One phenylalanine gave this site its character: a broad, greasy ring on a helix, with a methionine close by and arginines and lysines spread around them. A binder here had to satisfy both oil and positive charge. The target was a tetratricopeptide repeat protein from Phycisphaerae, and the binder was a nanobody. Every structure and every binding outcome in this talk was computed, by scoring interfaces that a model had generated; none was measured.

Target sequence: MSNASDRLTKLQAMLERQPGDTFTLYAIGLEYKKAGDHERAIEHLDKVIQFDPGYCYAYYQKGQILETVGDIDAAKTVYQAGIASARAKGDAHALSELQGALQMIE

Starting nanobody: QVQLQESGGGLVQAGGSLRLSCKASGITFSPDLMTWYRQAPGKERELVALIFDDGDSETVDSVKGRFTISRDNVQNTVYLEMNNLKPEDTAVYYCNAYALSDDRFYWGQGTQVTVSS

Predicted starting complex, target first:
């Protein structure tokens, strides 16, 4: 998709200026998710979590992808890790979203 | 010759709202990517939100549900609507524009946002 390819090019340019920036890595992961490239999406979301274990929405997005590919047990595990992260951070908004997502597949 | 000018900053109480604007001049077409950054005293500059020329956008984890980015391609202006502001949002907010055709990033001078408790 030409718009998705263009967005990735722009995000890669941002990442080159700040390697390891978790927001940019997250946005790249979401572009791969939109493109259906689940392996690369998860790869980038895992980098986000590695650099910032408190990035609550990275767990949410990874869980969504794992549901899509049918790995429900892995999705539950990732949502649970996100819940623990949201609680430690005091992020009520992220906590509510992660709990809701987990409940839908339990 | 491309210039970015932020406005709309100021002092606001916690729970309040502000709308930042960033106008790009010297450009004959819309920038491909526009971004808001912020830098609190003693901290590194961080990305807050981005928006592509097709209107697709994203916000950083800590501001989800509170901040919204939008753009007006006719006026070459990007906005950051900030709601439910917290003291932690206190920073200088910078606008950034990326033009794919010349592979260059353009920066504004920044606008101060101060959120008091």

Residues were numbered sequentially along each chain. The phenylalanine was the target's F23, with M14 nearby. In the starting model, the binder's L47, L50, E58 and V60 lay against F23. Its second loop, CDR2, carried D53, D54 and D56, which paired with the target's K10, R7 and K34. F52 lay across R7, K10 and L11. At the edge, D61 paired with K89 and hydrogen-bonded to the backbone of C56 and Y57.

## Mutant 1: positions 58 and 105

The substitutions were E to A at position 58, in CDR2, and F to I at position 105, in CDR3. E58 had rested on the target's F23 and L30, and F105 on M14 and R17.

With both in place, the best design so far was predicted to remain by far the better binder. The mutant's interface was too uncertain to read. Possibly the smaller, non-aromatic side chain at 105 covered less of M14 and R17, but the pair couldn't be separated.

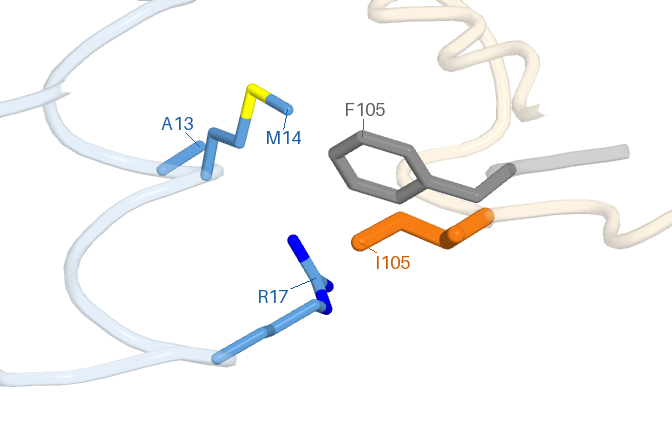
F to I at position 105, near the target's A13, M14 and R17, with the old side chain in gray, the new one in orange and the target in blue. Here and below, any dashes link polar atoms that lie close in one sampled model; the discussion ignores those that don't recur across predictions.

## Mutant 2: positions 50 and 105

Next came L to S at position 50, in CDR2, with F to Y at position 105. L50 had filled space against the target's M14 and F23; F105 had covered M14 and R17.

Given this pair, the mutant was expected to fall far short of the best design so far, which stayed in place. No reliable interface came back. A small polar serine probably suited the greasy M14 and F23 poorly, though the tyrosine may have contributed.

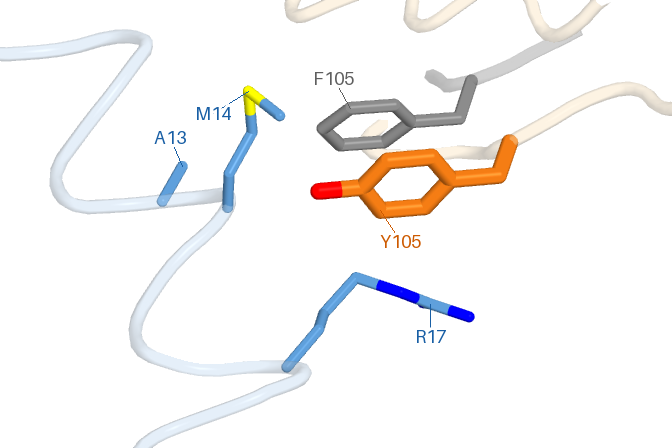
F to Y at position 105, with the target's A13, M14 and R17.

## Mutant 3: position 50 again, same partner

This time L50 became I, again with F to Y at position 105. The starting contacts were the same: L50 on the target's M14 and F23, F105 on M14 and R17.

Applied to the best design so far, the pair was predicted to disfavor binding strongly, and it was dropped. The interface was again unreadable. Isoleucine is as greasy as leucine, so lost oiliness couldn't be the explanation here. Either its different shape or the shared tyrosine could have been at fault.

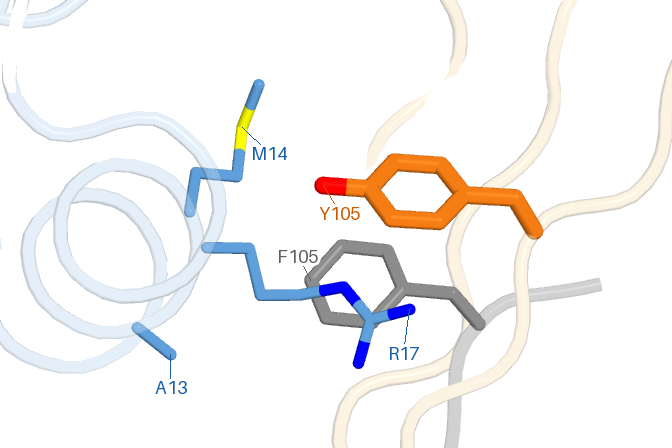
F to Y at position 105 in the second pairing, with the target's A13, M14 and R17.

## Mutant 4: positions 35 and 50

The substitutions were T to N at position 35, in CDR1, and L to P at position 50. T35 had only grazed the target's M14, while L50 sat against M14 and F23.

With these two made, the best design so far was predicted to be much the better binder, and it was kept. The model offered no dependable placement for the mutant. Proline restricts the backbone, which may have disturbed CDR2, but the asparagine was not tested apart from it.

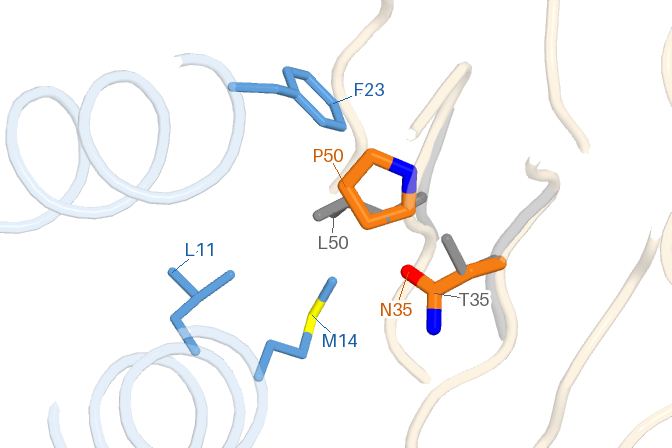
T to N at position 35 and L to P at position 50, laid onto the earlier design's pose, with the target's L11, M14 and F23.

## Mutant 5: positions 52 and 105

Here F became R at position 52, in CDR2, and F became W at position 105. F52 had lain over the target's R7, K10 and L11, and F105 over M14 and R17.

The mutant was expected to fall well short of the best design so far, which carried on unchanged. Its interface could not be trusted. Arginine at 52 would have brought positive charge toward R7 and K10, a likely source of repulsion, though the tryptophan clouded the comparison.

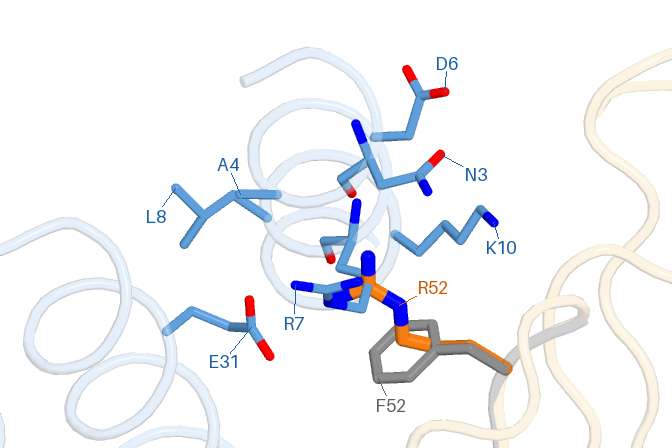
F to R at position 52, laid onto the earlier design's pose, with the target's N3, A4, D6, R7, L8, K10 and E31.

## Mutant 6: positions 32 and 56

The pair was D to G at position 32, in CDR1, and D to W at position 56, in CDR2. D32 had formed a salt bridge with the target's K10. D56 had bridged R7 and K34, but lay close to the like-charged E31.

Applied to the best design so far, the pair was predicted to be roughly neutral for binding, and it was not carried forward. G32 made only slight contact with S2 and K10, while W56 spread over R7, L30 and K34. D53 lost its salt bridge with K10, and K64 its contact with Y26. The tryptophan's new contacts may have offset the lost charge pairs.

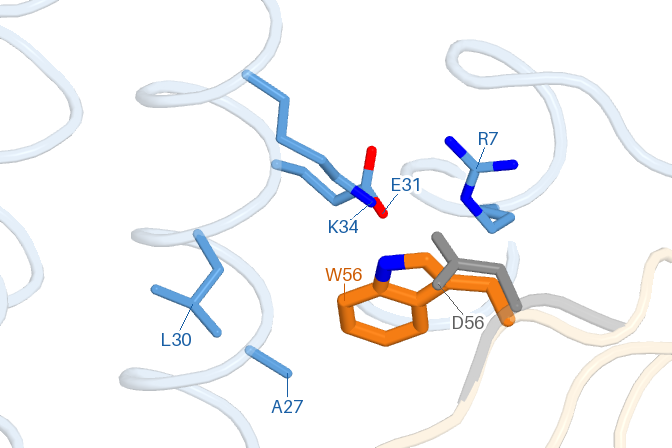
D to W at position 56, with the target's R7, A27, L30, E31 and K34.

## Mutant 7: positions 30 and 98

S became I at position 30, in CDR1, and Y became L at position 98, in CDR3. S30 had no steady contact with the target; Y98 had rested on K10 and A13.

With this pair, the best design so far was predicted to be the far better binder, and it remained. The mutant's interface was unresolved. Leucine lacks tyrosine's ring and hydroxyl, which may have weakened the contact with K10, but the effect of I30 was unknown.

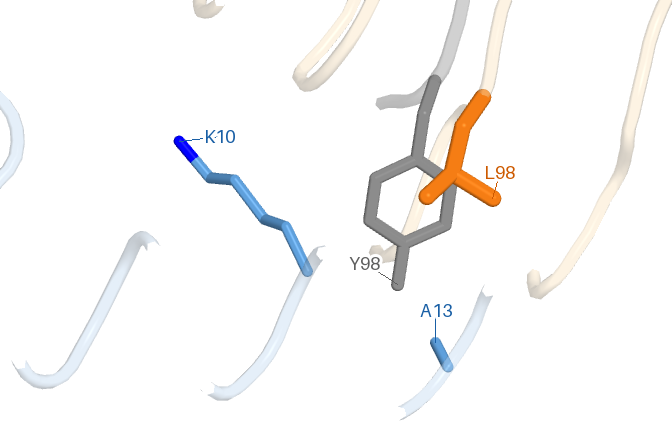
Y to L at position 98, with the target's K10 and A13.

## Mutant 8: positions 52 and 54

Two CDR2 residues changed: F to Y at position 52 and D to S at position 54. F52 had covered the target's R7, K10 and L11, and D54 had held R7 by a salt bridge.

The mutant was expected to fall far short of the best design so far, so neither substitution was retained. No firm interface emerged. Serine has no charge with which to pair with R7, a plausible cost, although the added hydroxyl at 52 could also have mattered.

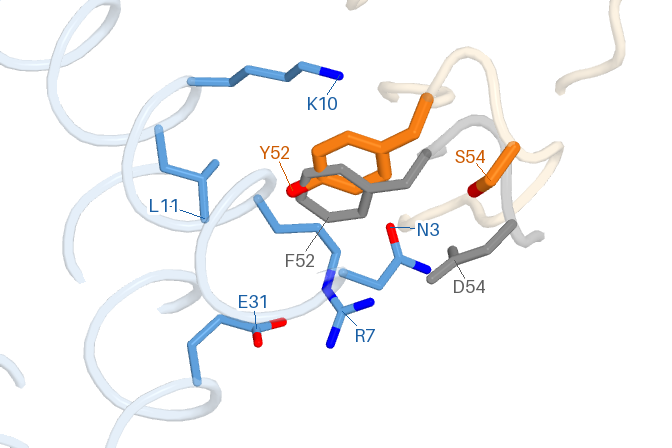
F to Y at position 52 and D to S at position 54, with the target's N3, R7, K10, L11 and E31.

## Mutant 9: positions 59 and 103

T became V at position 59, at the end of CDR2, and D became N at position 103, in CDR3. T59 had just reached the target's F23; D103 had no steady contact.

Applied to the best design so far, this pair was predicted to favor binding, and the mutant became the new best. Yet V59 still only brushed F23, N103 still touched nothing steadily, and K64 lost its contact with Y26. The contacts did not explain the gain.

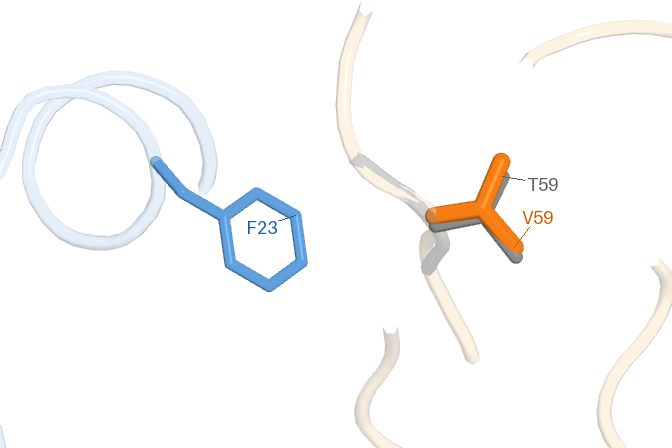
T to V at position 59, with the target's F23.

## Mutant 10: positions 98 and 100

Both substitutions fell in CDR3: Y to H at position 98 and L to V at position 100. Y98 had rested on the target's K10 and A13, and L100 on K10.

With both made, the best design so far was predicted to be outperformed, and this mutant took its place. H98 now touched K10 only lightly, and V100 had no steady contact. L33 lost its firm hold on M14, and F105 its contact with A13. Fewer contacts accompanied a better prediction, and the model gave no clear reason.

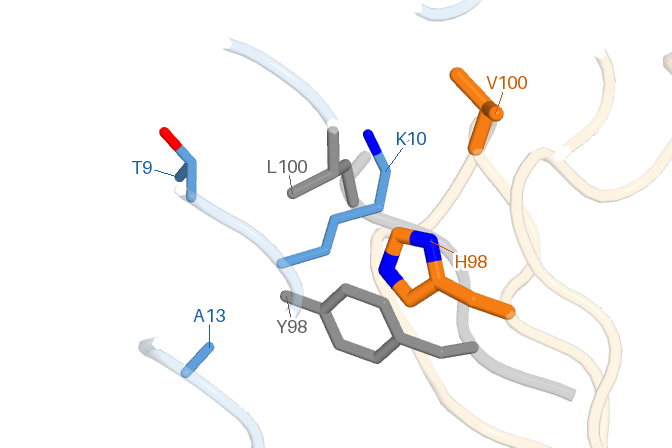
Y to H at position 98 and L to V at position 100, with the target's T9, K10 and A13.

## Mutant 11: positions 33 and 59

L became I at position 33, in CDR1, and V59 went back to T. L33 had made light contact with the target's K10 and M14, and V59 with F23.

The mutant was expected to fall far short of the best design so far, which was kept. Still, I33 settled against K10, L11 and M14, and D53 gained a salt bridge with K10. In exchange, D53 gave up M1 and its hydrogen bond to the S2 backbone, and L47 lost M14. Those losses may have outweighed the gains.

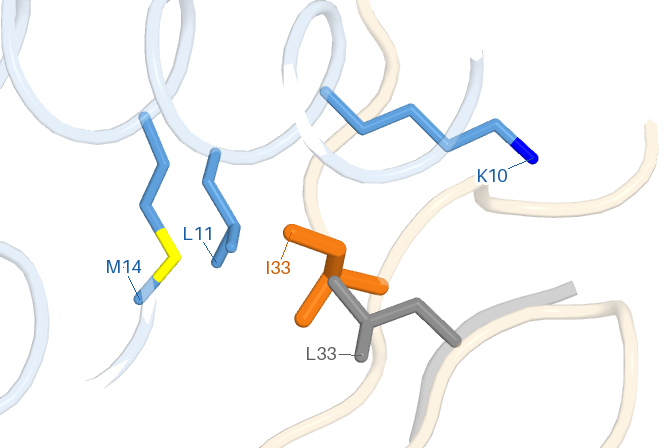
L to I at position 33, with the target's K10, L11 and M14.

## Mutant 12: positions 52 and 105

F became I at position 52 and F became V at position 105. F52 had covered the target's R7, K10 and L11; F105 now only skimmed R17.

Applied to the best design so far, the pair was predicted to disfavor binding strongly, and it was rejected. The interface could not be read. Both substitutions removed an aromatic ring, and the loss at 52, where contact was broader, may have been the costlier.

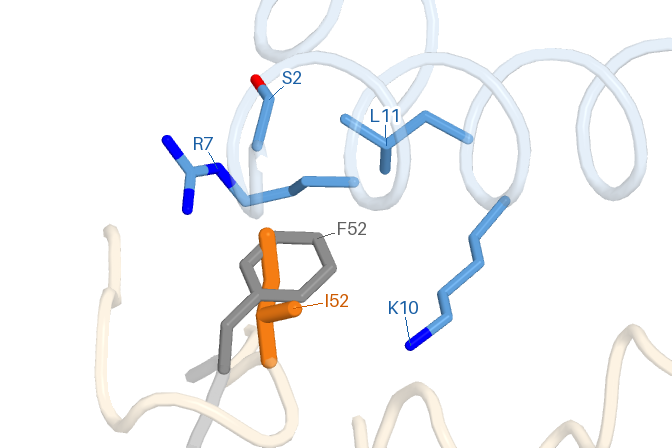
F to I at position 52, with the target's S2, R7, K10 and L11.

## Mutant 13: positions 56 and 58

D became E at position 56, and E became H at position 58. D56 had touched the target's R7 and paired with R7 and K34, near the like-charged E31. E58 had lain against F23 and Y26.

With this pair, the best design so far was predicted to be far the better binder, and it stayed. No trustworthy interface was returned. E56 kept the negative charge on a longer side chain, so repulsion from E31 may have persisted, but H58 could equally have been responsible.

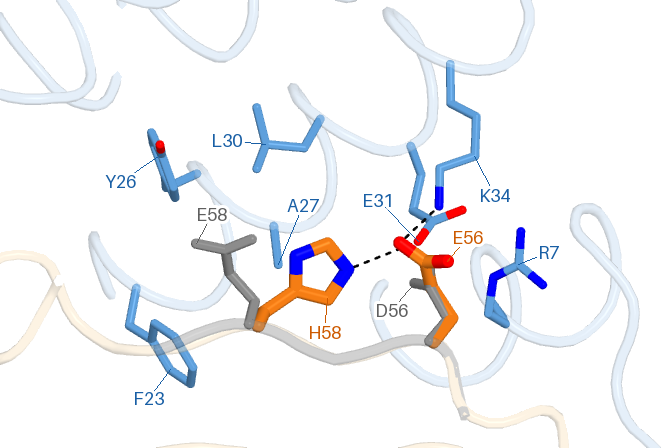
D to E at position 56 and E to H at position 58, with the target's R7, F23, Y26, A27, L30, E31 and K34.

## Mutant 14: position 33 alone

L to I at position 33 was now made by itself. L33 had grazed the target's K10 and M14.

Given this single substitution, the mutant was expected to fall far short of the best design so far, which went forward unaltered. I33 made fuller contact with K10 and M14, V100 reached K10, and D53 gained a salt bridge there while leaving M1. The contact list looked no poorer, so it did not account for the drop. It did show that the isoleucine alone was enough for a large predicted loss.

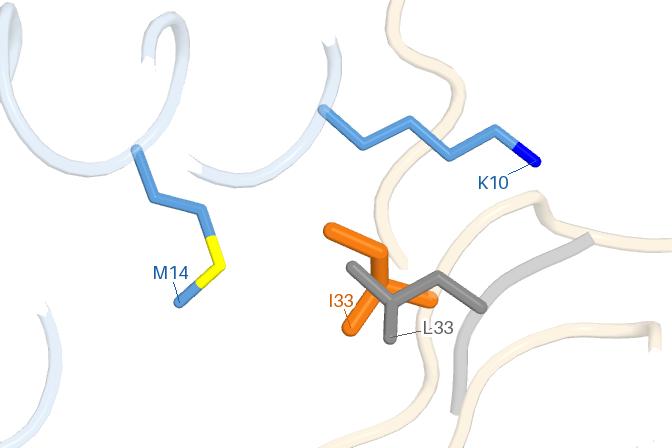
L to I at position 33 as a single substitution, with the target's K10 and M14.

## Mutant 15: positions 50 and 52

L became R at position 50, and F became P at position 52. L50 had rested on the target's F23, and F52 on R7, K10 and L11.

Applied to the best design so far, the pair was predicted to disfavor binding strongly, and it was discarded. The interface stayed undefined. A charged arginine probably fitted poorly beside F23, while proline removed the ring at 52; the two effects couldn't be split.

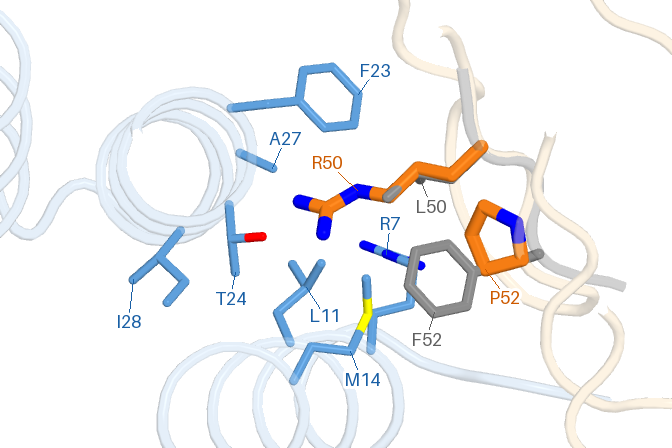
L to R at position 50 and F to P at position 52, laid onto the earlier design's pose, with the target's R7, L11, M14, F23, T24, A27 and I28.

## Mutant 16: position 56 alone

D became S at position 56, with nothing else altered. D56 had touched the target's R7 and formed salt bridges with R7 and K34, with E31 close by.

With serine there, the best design so far was predicted to be outperformed, and the mutant replaced it. S56 stayed against R7 and hydrogen-bonded to K34, while H98 came to rest on K10. Two salt bridges were gone, but so was the negative charge facing E31, and that relief may have been worth more.

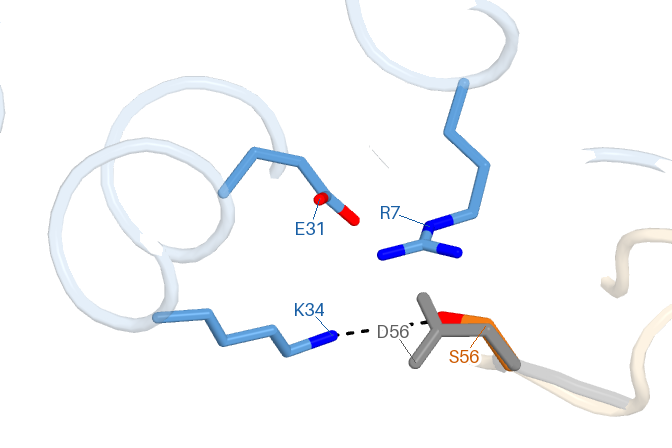
D to S at position 56, with the target's R7, E31 and K34.

## Mutant 17: position 33 alone

L became V at position 33. L33 had made light contact with the target's K10 and M14.

The mutant was expected to fall far short of the best design so far, which was retained. V33 sat on K10, L50 gained M14, V100 gained K10, and D53 gained a salt bridge with K10. But D53 left M1, and S56 lost both its contact with R7 and its hydrogen bond to K34. Losing those CDR2 contacts may have hurt.

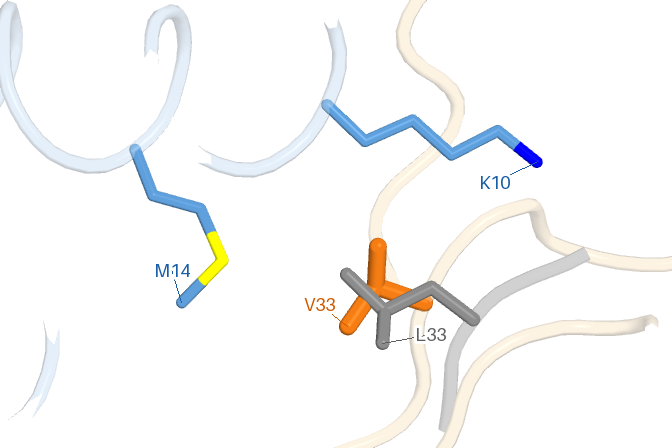
L to V at position 33, with the target's K10 and M14.

## Mutant 18: positions 50 and 56

L became P at position 50, and S became N at position 56. L50 had rested on the target's F23; S56 had touched R7 and hydrogen-bonded to K34.

Applied to the best design so far, the pair was predicted to disfavor binding strongly, and it was set aside. Again there was no interface to interpret. Proline took away leucine's flexible greasy chain next to F23, a possible cause, but asparagine's share was unknown.

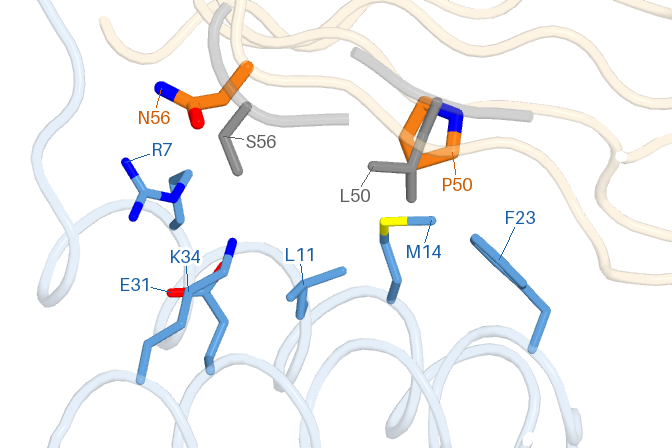
L to P at position 50 and S to N at position 56, with the target's R7, L11, M14, F23, E31 and K34.

## What the target wanted

The overall best was the mutant with S at position 56, which also carried V59, N103, H98 and V100. It was predicted to bind far better than the starting design.

Final sequence: QVQLQESGGGLVQAGGSLRLSCKASGITFSPDLMTWYRQAPGKERELVALIFDDGSSEVVDSVKGRFTISRDNVQNTVYLEMNNLKPEDTAVYYCNAHAVSDNRFYWGQGTQVTVSS

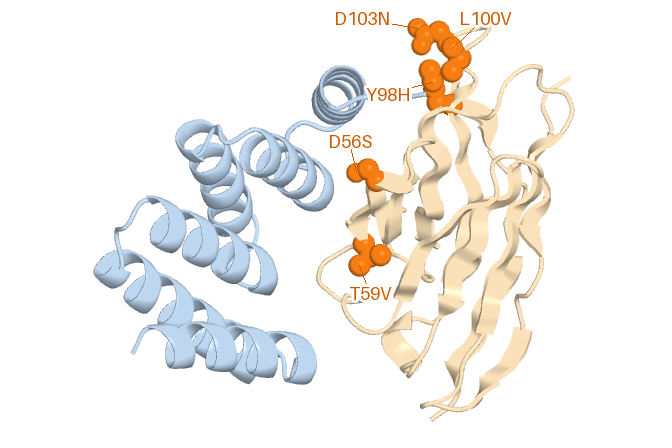
The whole final complex, with the target in pale blue, the binder in pale orange and the side chains that differ from the start as orange spheres.

The predictions favored a greasy center. L47, L50 and V60 gathered on the target's F23, and every replacement tried at 50 (S, I, P or R) came with a large predicted loss, though always beside a second substitution. The predictions also favored keeping F52 over R7, K10 and L11, and F105 near R17; no replacement for either did well, again only in pairs.

The clearest lesson was at position 33. Leucine was favored, since isoleucine and valine each brought a large predicted loss alone, even while touching the target more.

Around the center, the target's positive residues called for selective charge. D32 paired with K10, D54 with R7, and D61 with K89, while D53 held onto M1 and S2. At position 56, by contrast, the small, neutral serine was favored over aspartate, perhaps because E31 lay so close. E58, against F23 and L30, was best left alone on the present evidence, as both of its replacements came in poor pairs.

In CDR3, H98 with V100 was favored as a pair, as was V59 with N103, but neither pair was taken apart. The predictions advised against positive charge near R7 and K10, polar or charged side chains against F23, and counting contacts as a substitute for judging the whole interface.